# Designing a minibinder against flagellar FliJ

The binder covers a mostly helical surface of the flagellar protein FliJ, where a hydrophobic strip runs between charged side chains and ends at a loop. The starting design, a 93-residue minibinder, meets this surface with helices 1 and 3.

Target sequence: MSKFIYRMQSILNLKYKLEEQVKMEFAAARMRLDEEEEKLRCLFERKASYEEEGRRLRGHNLNVQDILDNKNAILQMGDYIVNQKIEVRRAEDELERKRQKLQEIMQERKVQEKLREKAFEEFMKEENSAESKEVDELTSYTYGRRRR

Starting binder: SKKKKKEKEEILEDVTSMLKLLVKLMKKSGDDDEDDEEIKDLLKEFIDAFGKLLEAIKNADDDDDDEVEEIMELYDKIQELFEKIGDLLLKKN

Folding the sequences together gives this model.
Amino acid sequence: MSKFIYRMQSILNLKYKLEEQVKMEFAAARMRLDEEEEKLRCLFERKASYEEEGRRLRGHNLNVQDILDNKNAILQMGDYIVNQKIEVRRAEDELERKRQKLQEIMQERKVQEKLREKAFEEFMKEENSAESKEVDELTSYTYGRRRR
Amino acid sequence: SKKKKKEKEEILEDVTSMLKLLVKLMKKSGDDDEDDEEIKDLLKEFIDAFGKLLEAIKNADDDDDDEVEEIMELYDKIQELFEKIGDLLLKKN
Repeated sequence: MSKFIYRMQSILNLKYKLEEQVKMEFAAARMRLDEEEEKLRCLFERKASYEEEGRRLRGHNLNVQDILDNKNAILQMGDYIVNQKIEVRRAEDELERKRQKLQEIMQERKVQEKLREKAFEEFMKEENSAESKEVDELTSYTYGRRRR
Repeated sequence: SKKKKKEKEEILEDVTSMLKLLVKLMKKSGDDDEDDEEIKDLLKEFIDAFGKLLEAIKNADDDDDDEVEEIMELYDKIQELFEKIGDLLLKKN
């Protein structure tokens, strides 16, 4: 008979928008973690290259300065790797925070949708009751007229 | 009268829920959200309209259609303000 209008639709609409925004933030945090992990992988490759070069220097030419420079580069790579592991952990923690935020927001949206579902069920009960009452009144009026 | 009283109570619950959500969004964006003059102005309008709504509901005669219409107009204004403020808060991210 009438159109269902959910009174809290503005709240639900904002929760949908918030969920989409946080989904984008979660995706960005995933990309940031991938970037930091790639940096760490590259640092391990660079360190391995210096280690291979060091073996070549000691086996081919005995230039003391080149050997010392290579040793210092290997040590520097170790420091970079330690620092990059910290950055990977920070990105992992951020991703977990965004995951938890997204889960919370999705749960709140689901609760609001459940409330809308209940409001719709109550609306339908009222419409069905009104239709039954209207039919009963029409039936009583028509039946009484025929008797007369 | 009973139906109109129930509707007035539901309106107050809706506006309270709107305010709670706005406060939650402001906390997630940090303390600097009130530095945006547009958001600040709209929040002042929201709070002012909410105060007028509370007064209108408190004083309304349930059988006076003009007073009921005023309540519904204030509620519609609050819903518009809520959507504008919410959209701005989400853009600031």

All structures and binding outcomes here come from computation rather than measurement. Each variant mutates the current lead, the best binder so far, and is compared with it.

## 1. Lys28→Glu

Does Lys28→Glu strengthen the binder's hold on the target?

Result: Yes, predicted binding strengthens. On helix 1, lysine lies against the target's Lys101, whereas glutamate forms a salt bridge with it. Removing a pairing of positive charges plausibly helps. This variant becomes the current lead.

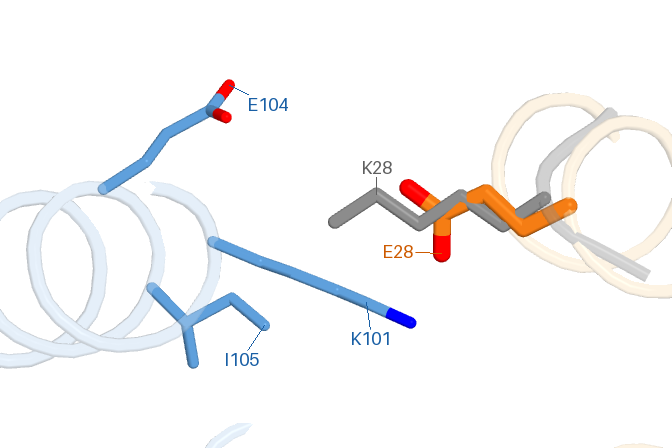
Lys28→Glu with target Lys101, Glu104 and Ile105, showing the old side chain in gray, the new in orange and target residues in blue. Dashes in these pictures mark polar contacts in a single prediction; the text follows the consensus of the predictions, so the two can differ.

## 2. Leu21→Phe

What does Leu21→Phe mean for target engagement?

Result: Probably no change, by prediction. Leucine on helix 1 touches target Leu14, and the larger ring also reaches Lys15 and Leu18. The wider contact brings no clear gain, so leucine stays.

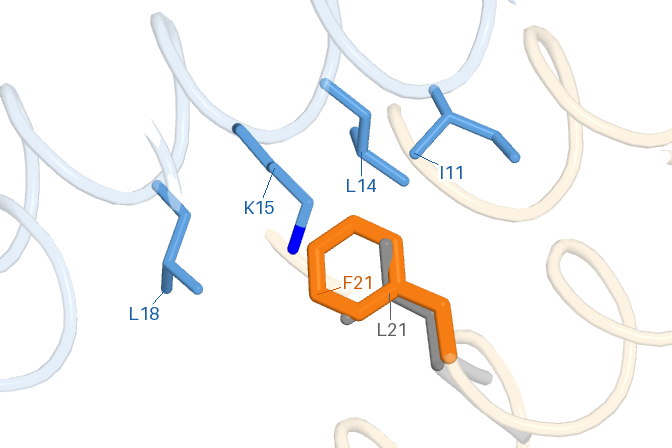
Leu21→Phe with target Ile11, Leu14, Lys15 and Leu18.

## 3. Glu7→Ile and Leu25→Tyr

Do Glu7→Ile and Leu25→Tyr, both on helix 1, make the binder less effective?

Result: No, it is modelled as about equally effective. Either residue at binder position 7 only grazes target Arg7, and tyrosine covers target Leu14 and Leu18 as leucine does. Neither mutation is kept.

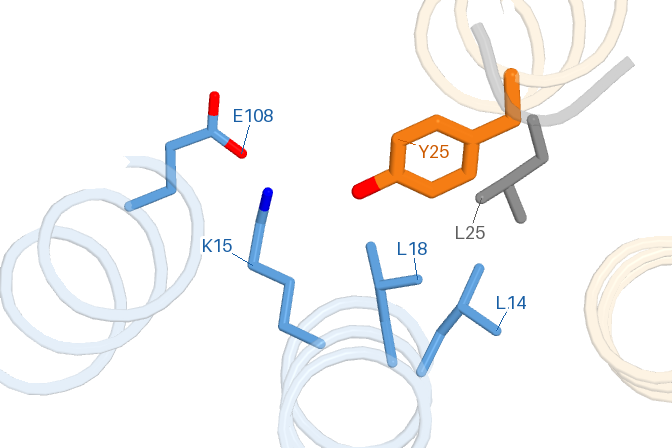
Leu25→Tyr with target Leu14, Lys15, Leu18 and Glu108.

## 4. Met72→Glu

Might Met72→Glu make this a weaker binder?

Result: Not weaker, just equivalent in the prediction. Neither side chain at this helix 3 position makes lasting contact with the target. The current lead stands.

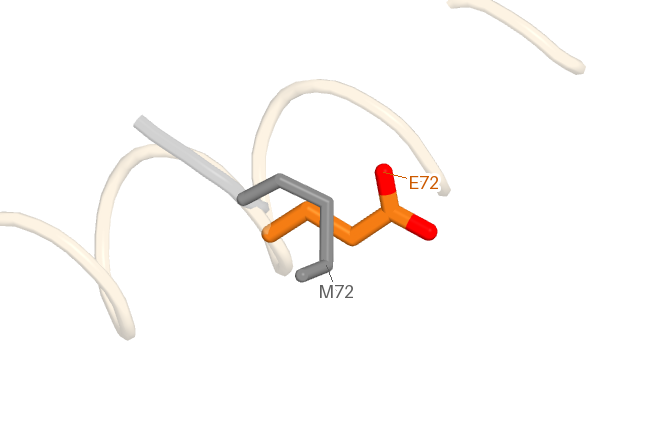
Met72→Glu, with no target residue near enough to draw.

## 5. Ile11→Met

Would Ile11→Met damage the interface?

Result: No, binding is expected to hold. Isoleucine on helix 1 only brushes target Arg7 and methionine finds no stable partner, so there seems little to lose. Isoleucine stays.

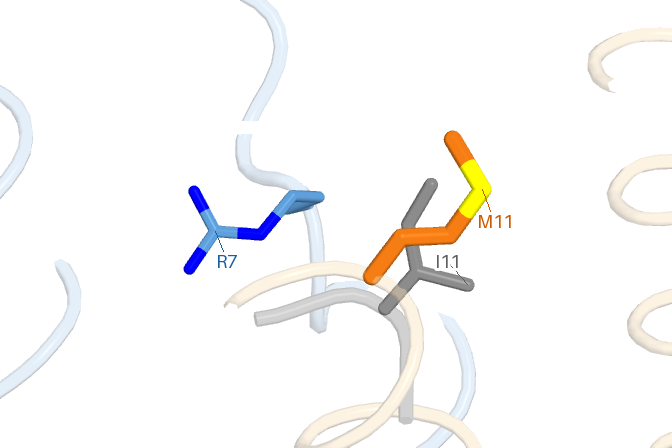
Ile11→Met with target Arg7.

## 6. Leu25→Lys

Does Leu25→Lys compromise recognition of the target?

Result: No, predicted recognition is essentially unaffected. Lysine loses target Leu14 but still rests on Leu18, presumably through its long hydrocarbon stem. Binder Glu7 gains a salt bridge to target Arg7, while binder Glu28 loses its own to Lys101. The mutation is set aside.

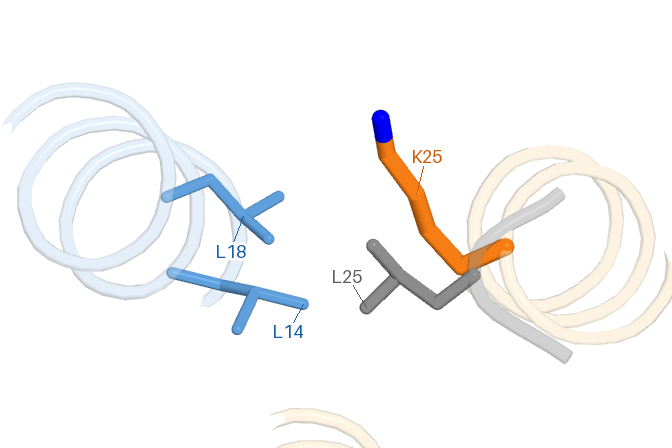
Leu25→Lys with target Leu14 and Leu18.

## 7. Ser17→Asp and Leu25→Thr

Do Ser17→Asp and Leu25→Thr tighten the binder's grip?

Result: No, computed binding gets weaker, and both are dropped. Position 17 on helix 1 skims target Met8 and Ile11 either way. The short threonine loses target Leu14 and scarcely reaches Leu18. Lost packing may be responsible, but the mutations' effects cannot be separated.

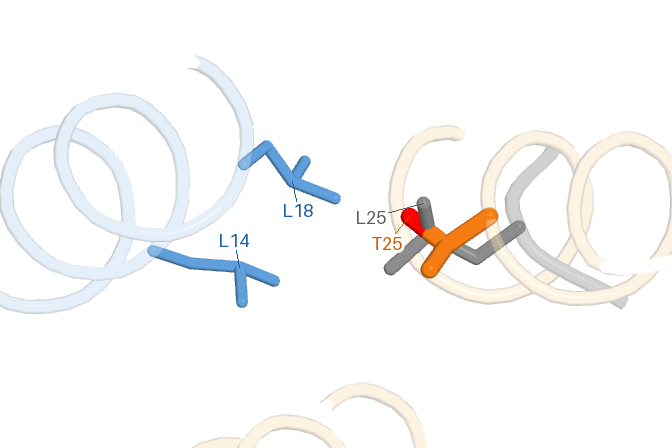
Leu25→Thr with target Leu14 and Leu18.

## 8. Leu25→Tyr

How does Leu25→Tyr alone affect engagement?

Result: Engagement is predicted to weaken, so leucine stays. Leucine sits against target Leu14 and Leu18, but the tyrosine variant cannot be placed reliably on the target. Contacts therefore cannot explain the difference from variant 3.

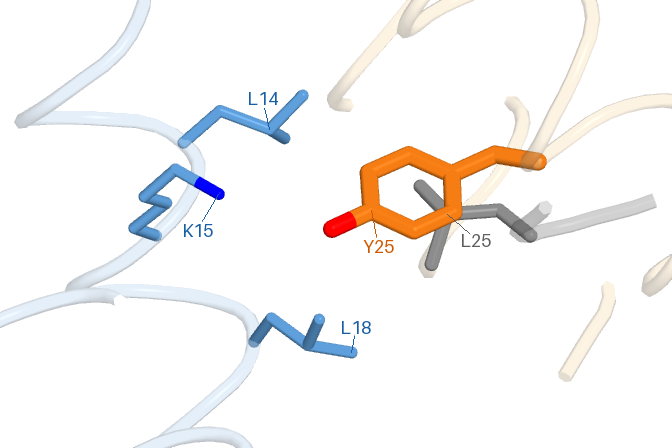
Leu25→Tyr with target Leu14, Lys15 and Leu18.

## 9. Asp14→Ala

Does Asp14→Ala render the binder less effective?

Result: No, it is predicted to be far more effective. Aspartate on helix 1 presses against Arg7 and Met8 in the target's loop, while alanine touches only Arg7. Elsewhere, binder Lys6 gains salt bridges to target Glu122 and Glu126. A small, uncharged side chain may let the helix settle better against the loop. This becomes the current lead.

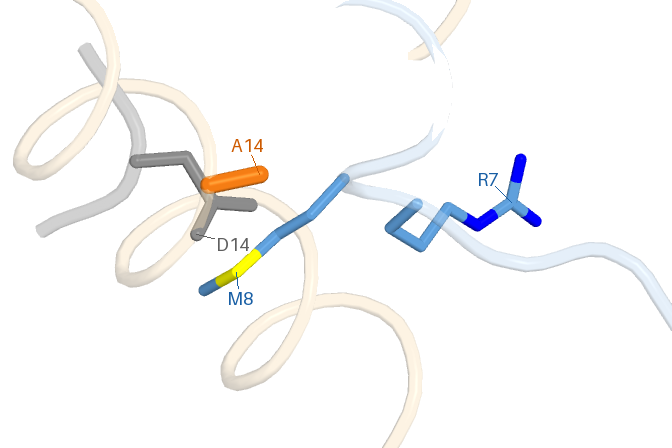
Asp14→Ala with target Arg7 and Met8.

## 10. Leu21→Phe and Gln79→Asp

Might Leu21→Phe with Gln79→Asp give a weaker binder?

Result: Not weaker; stronger, in fact, by prediction. Phenylalanine adds target Leu18 to leucine's contacts with Leu14 and Lys15. On helix 3, aspartate preserves glutamine's hydrogen bond to target Ser10. Phenylalanine alone makes little difference on an earlier lead, so neither mutation can take sole credit. Both join the current lead.

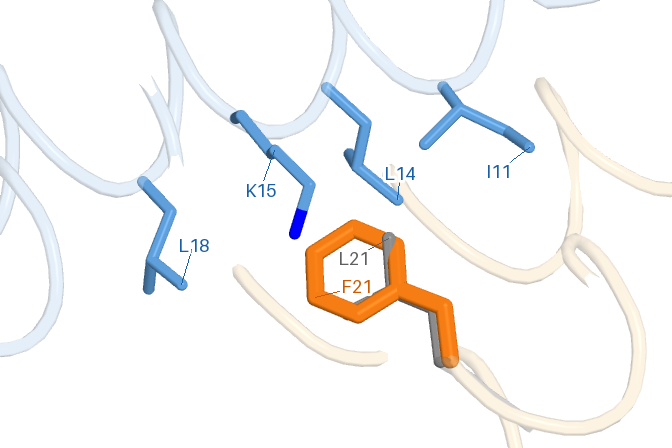
Leu21→Phe with target Ile11, Leu14, Lys15 and Leu18.

## 11. Asp32→Ala and Met72→Glu

Would Asp32→Ala and Met72→Glu harm the interface?

Result: No, modelled binding holds about level. Position 32, in a binder loop, has no lasting target contact either way. Glutamate forms a salt bridge with target Arg7, which methionine only grazes, yet no benefit shows. Neither is adopted.

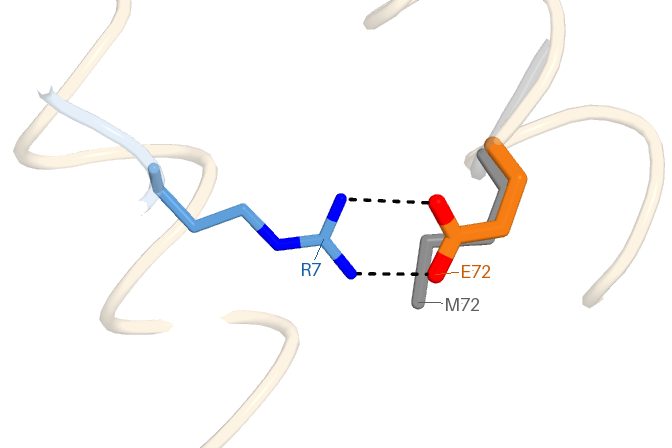
Met72→Glu with target Arg7.

## 12. Phe21→Ala

Does Phe21→Ala compromise recognition?

Result: Yes, predicted recognition suffers. The ring spans target Leu14, Lys15 and Leu18, whereas alanine holds none of them, probably leaving hydrophobic surface uncovered. Phenylalanine stays.

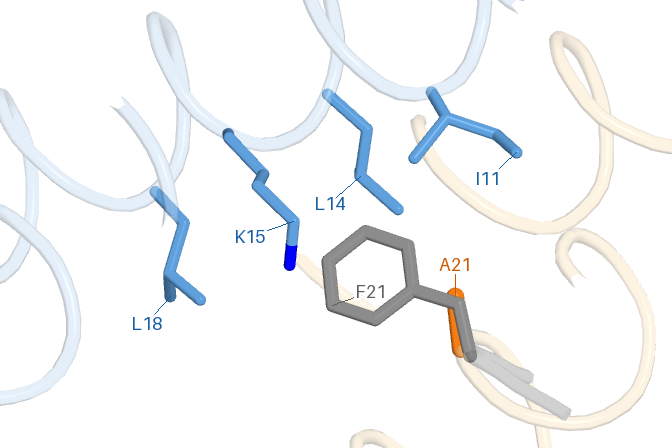
Phe21→Ala with target Ile11, Leu14, Lys15 and Leu18.

## 13. Leu25→Ser

Does Leu25→Ser strengthen the hold on the target?

Result: No, predicted binding weakens. The small, polar serine gives up leucine's contact with target Leu18, and binder Phe21 loses that partner too. This suggests that the neighboring binder side chains cover the patch together. Leucine is retained.

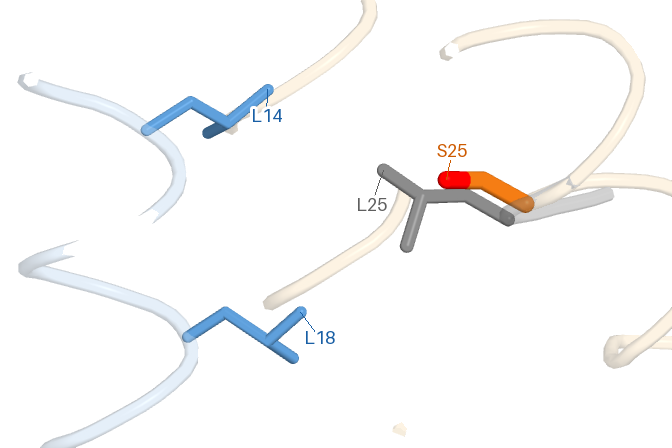
Leu25→Ser with target Leu14 and Leu18.

## 14. Ala14→Gln

What is the consequence of Ala14→Gln for engagement?

Result: Far weaker engagement is predicted. Glutamine touches target Met8 as well as Arg7, as aspartate does. Binder Lys6 loses its salt bridge to target Glu126, and binder Tyr75 its packing against Arg7. Since glutamine is uncharged, bulk is the likelier problem. Alanine stays.

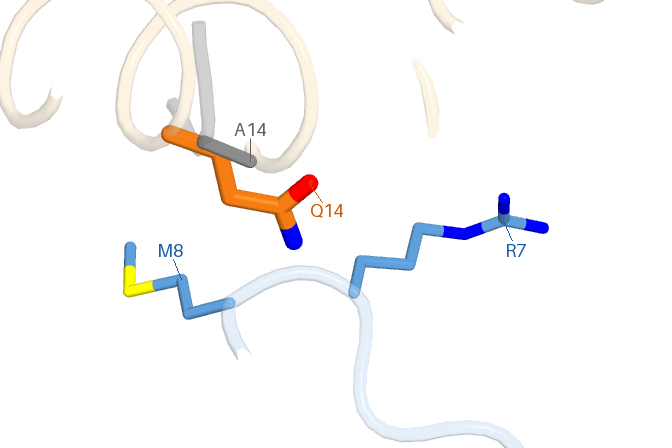
Ala14→Gln with target Arg7 and Met8.

## 15. Tyr75→Met and Asp79→Glu

Do Tyr75→Met and Asp79→Glu, both on helix 3, leave the binder less effective?

Result: No, it is computed to be about as effective. Tyrosine's hydrogen bond to the target's Arg7 backbone and aspartate's to Ser10 give way to glancing contacts. Binder Ile11 gains packing against Arg7, which may compensate, or those bonds may contribute little. The current lead stands.

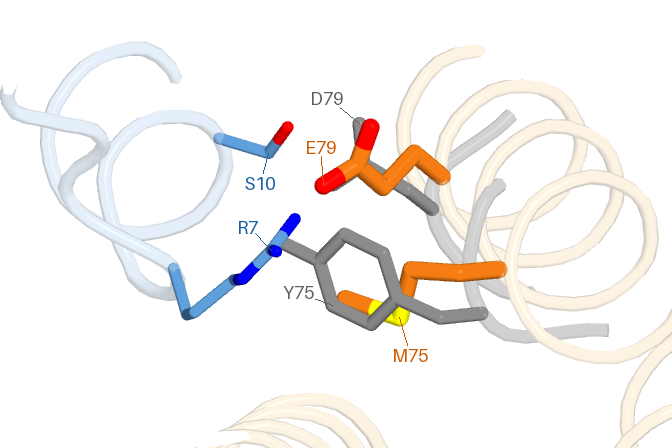
Tyr75→Met and Asp79→Glu with target Arg7 and Ser10.

## 16. Asp66→Glu and Met72→Glu

Could Asp66→Glu with Met72→Glu make a weaker binder?

Result: Not weaker, just about equivalent in the model. Position 66 on helix 3 has no steady target partner before or after. Glu72 again turns methionine's faint contact with target Arg7 into a salt bridge without evident reward. Neither is kept.

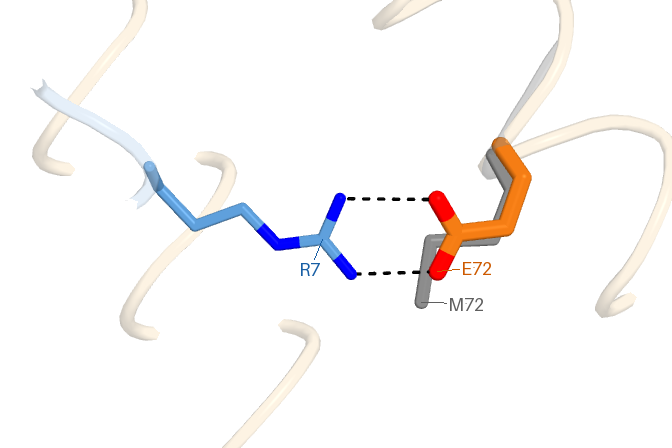
Met72→Glu with target Arg7.

## 17. Phe82→Ile

Would Phe82→Ile damage the interface?

Result: Yes, binding is expected to suffer. The ring on helix 3 lies across target Ser10, Ile11 and Leu14, while isoleucine merely skims Ser10 and Leu14. Binder Leu90 also loses target Leu14. Hydrophobic character without the ring's reach seems insufficient, and phenylalanine stays.

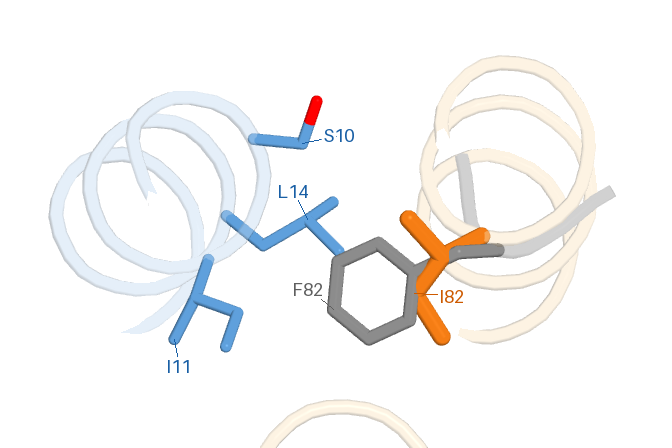
Phe82→Ile with target Ser10, Ile11 and Leu14.

## Which design comes out best?

The best design is variant 10, which carries Lys28→Glu, Asp14→Ala, Leu21→Phe and Gln79→Asp. It is predicted to bind far better than the starting design, and its interface is modelled with confidence.

Final binder: SKKKKKEKEEILEAVTSMLKFLVKLMKESGDDDEDDEEIKDLLKEFIDAFGKLLEAIKNADDDDDDEVEEIMELYDKIDELFEKIGDLLLKKN

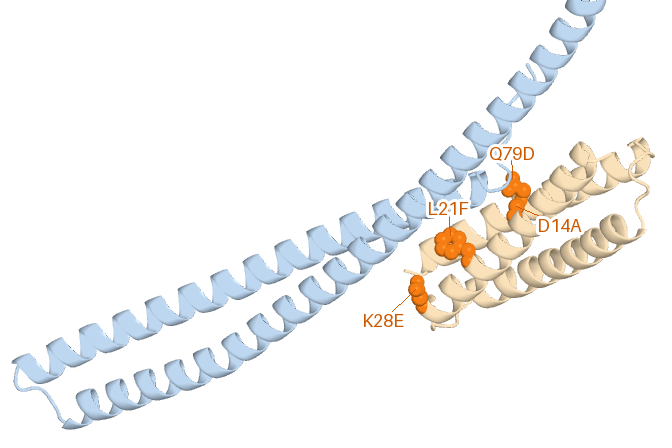
The final complex, with the target pale blue, the binder pale orange and the mutated side chains as orange spheres.

## What does this target want from a binder?

The predictions favor broad coverage of the target's hydrophobic strip of Ile11, Leu14 and Leu18. Binder Phe21 and Phe82 supply aromatic rings, and the smaller replacements Phe21→Ala and Phe82→Ile both weaken predicted binding. Binder position 25 appears to need enough length to reach target Leu18: leucine serves and lysine is tolerated, but short polar residues are best avoided and tyrosine is unreliable. Binder Met18 and Leu90 also cover the strip, though no variant tests them.

Opposite the target's loop, the predictions strongly favor a small side chain at binder position 14, with alanine far ahead of aspartate and glutamine. They also prefer glutamate to lysine at position 28, although the reason is uncertain: in the final model, Glu28 lacks the salt bridge to target Lys101 and sits near the like-charged Glu104.

Around this core, binder Lys6 pairs with target Glu126, binder Lys24 with target Glu104 and Glu108, and binder Asp87 with target Lys17, none tested directly. Adding a salt bridge from position 72, or giving up the hydrogen bonds from positions 75 and 79, changes little. Overall, the predictions favor well-sized packing along the strip and room beside the loop over extra polar contacts at the edge.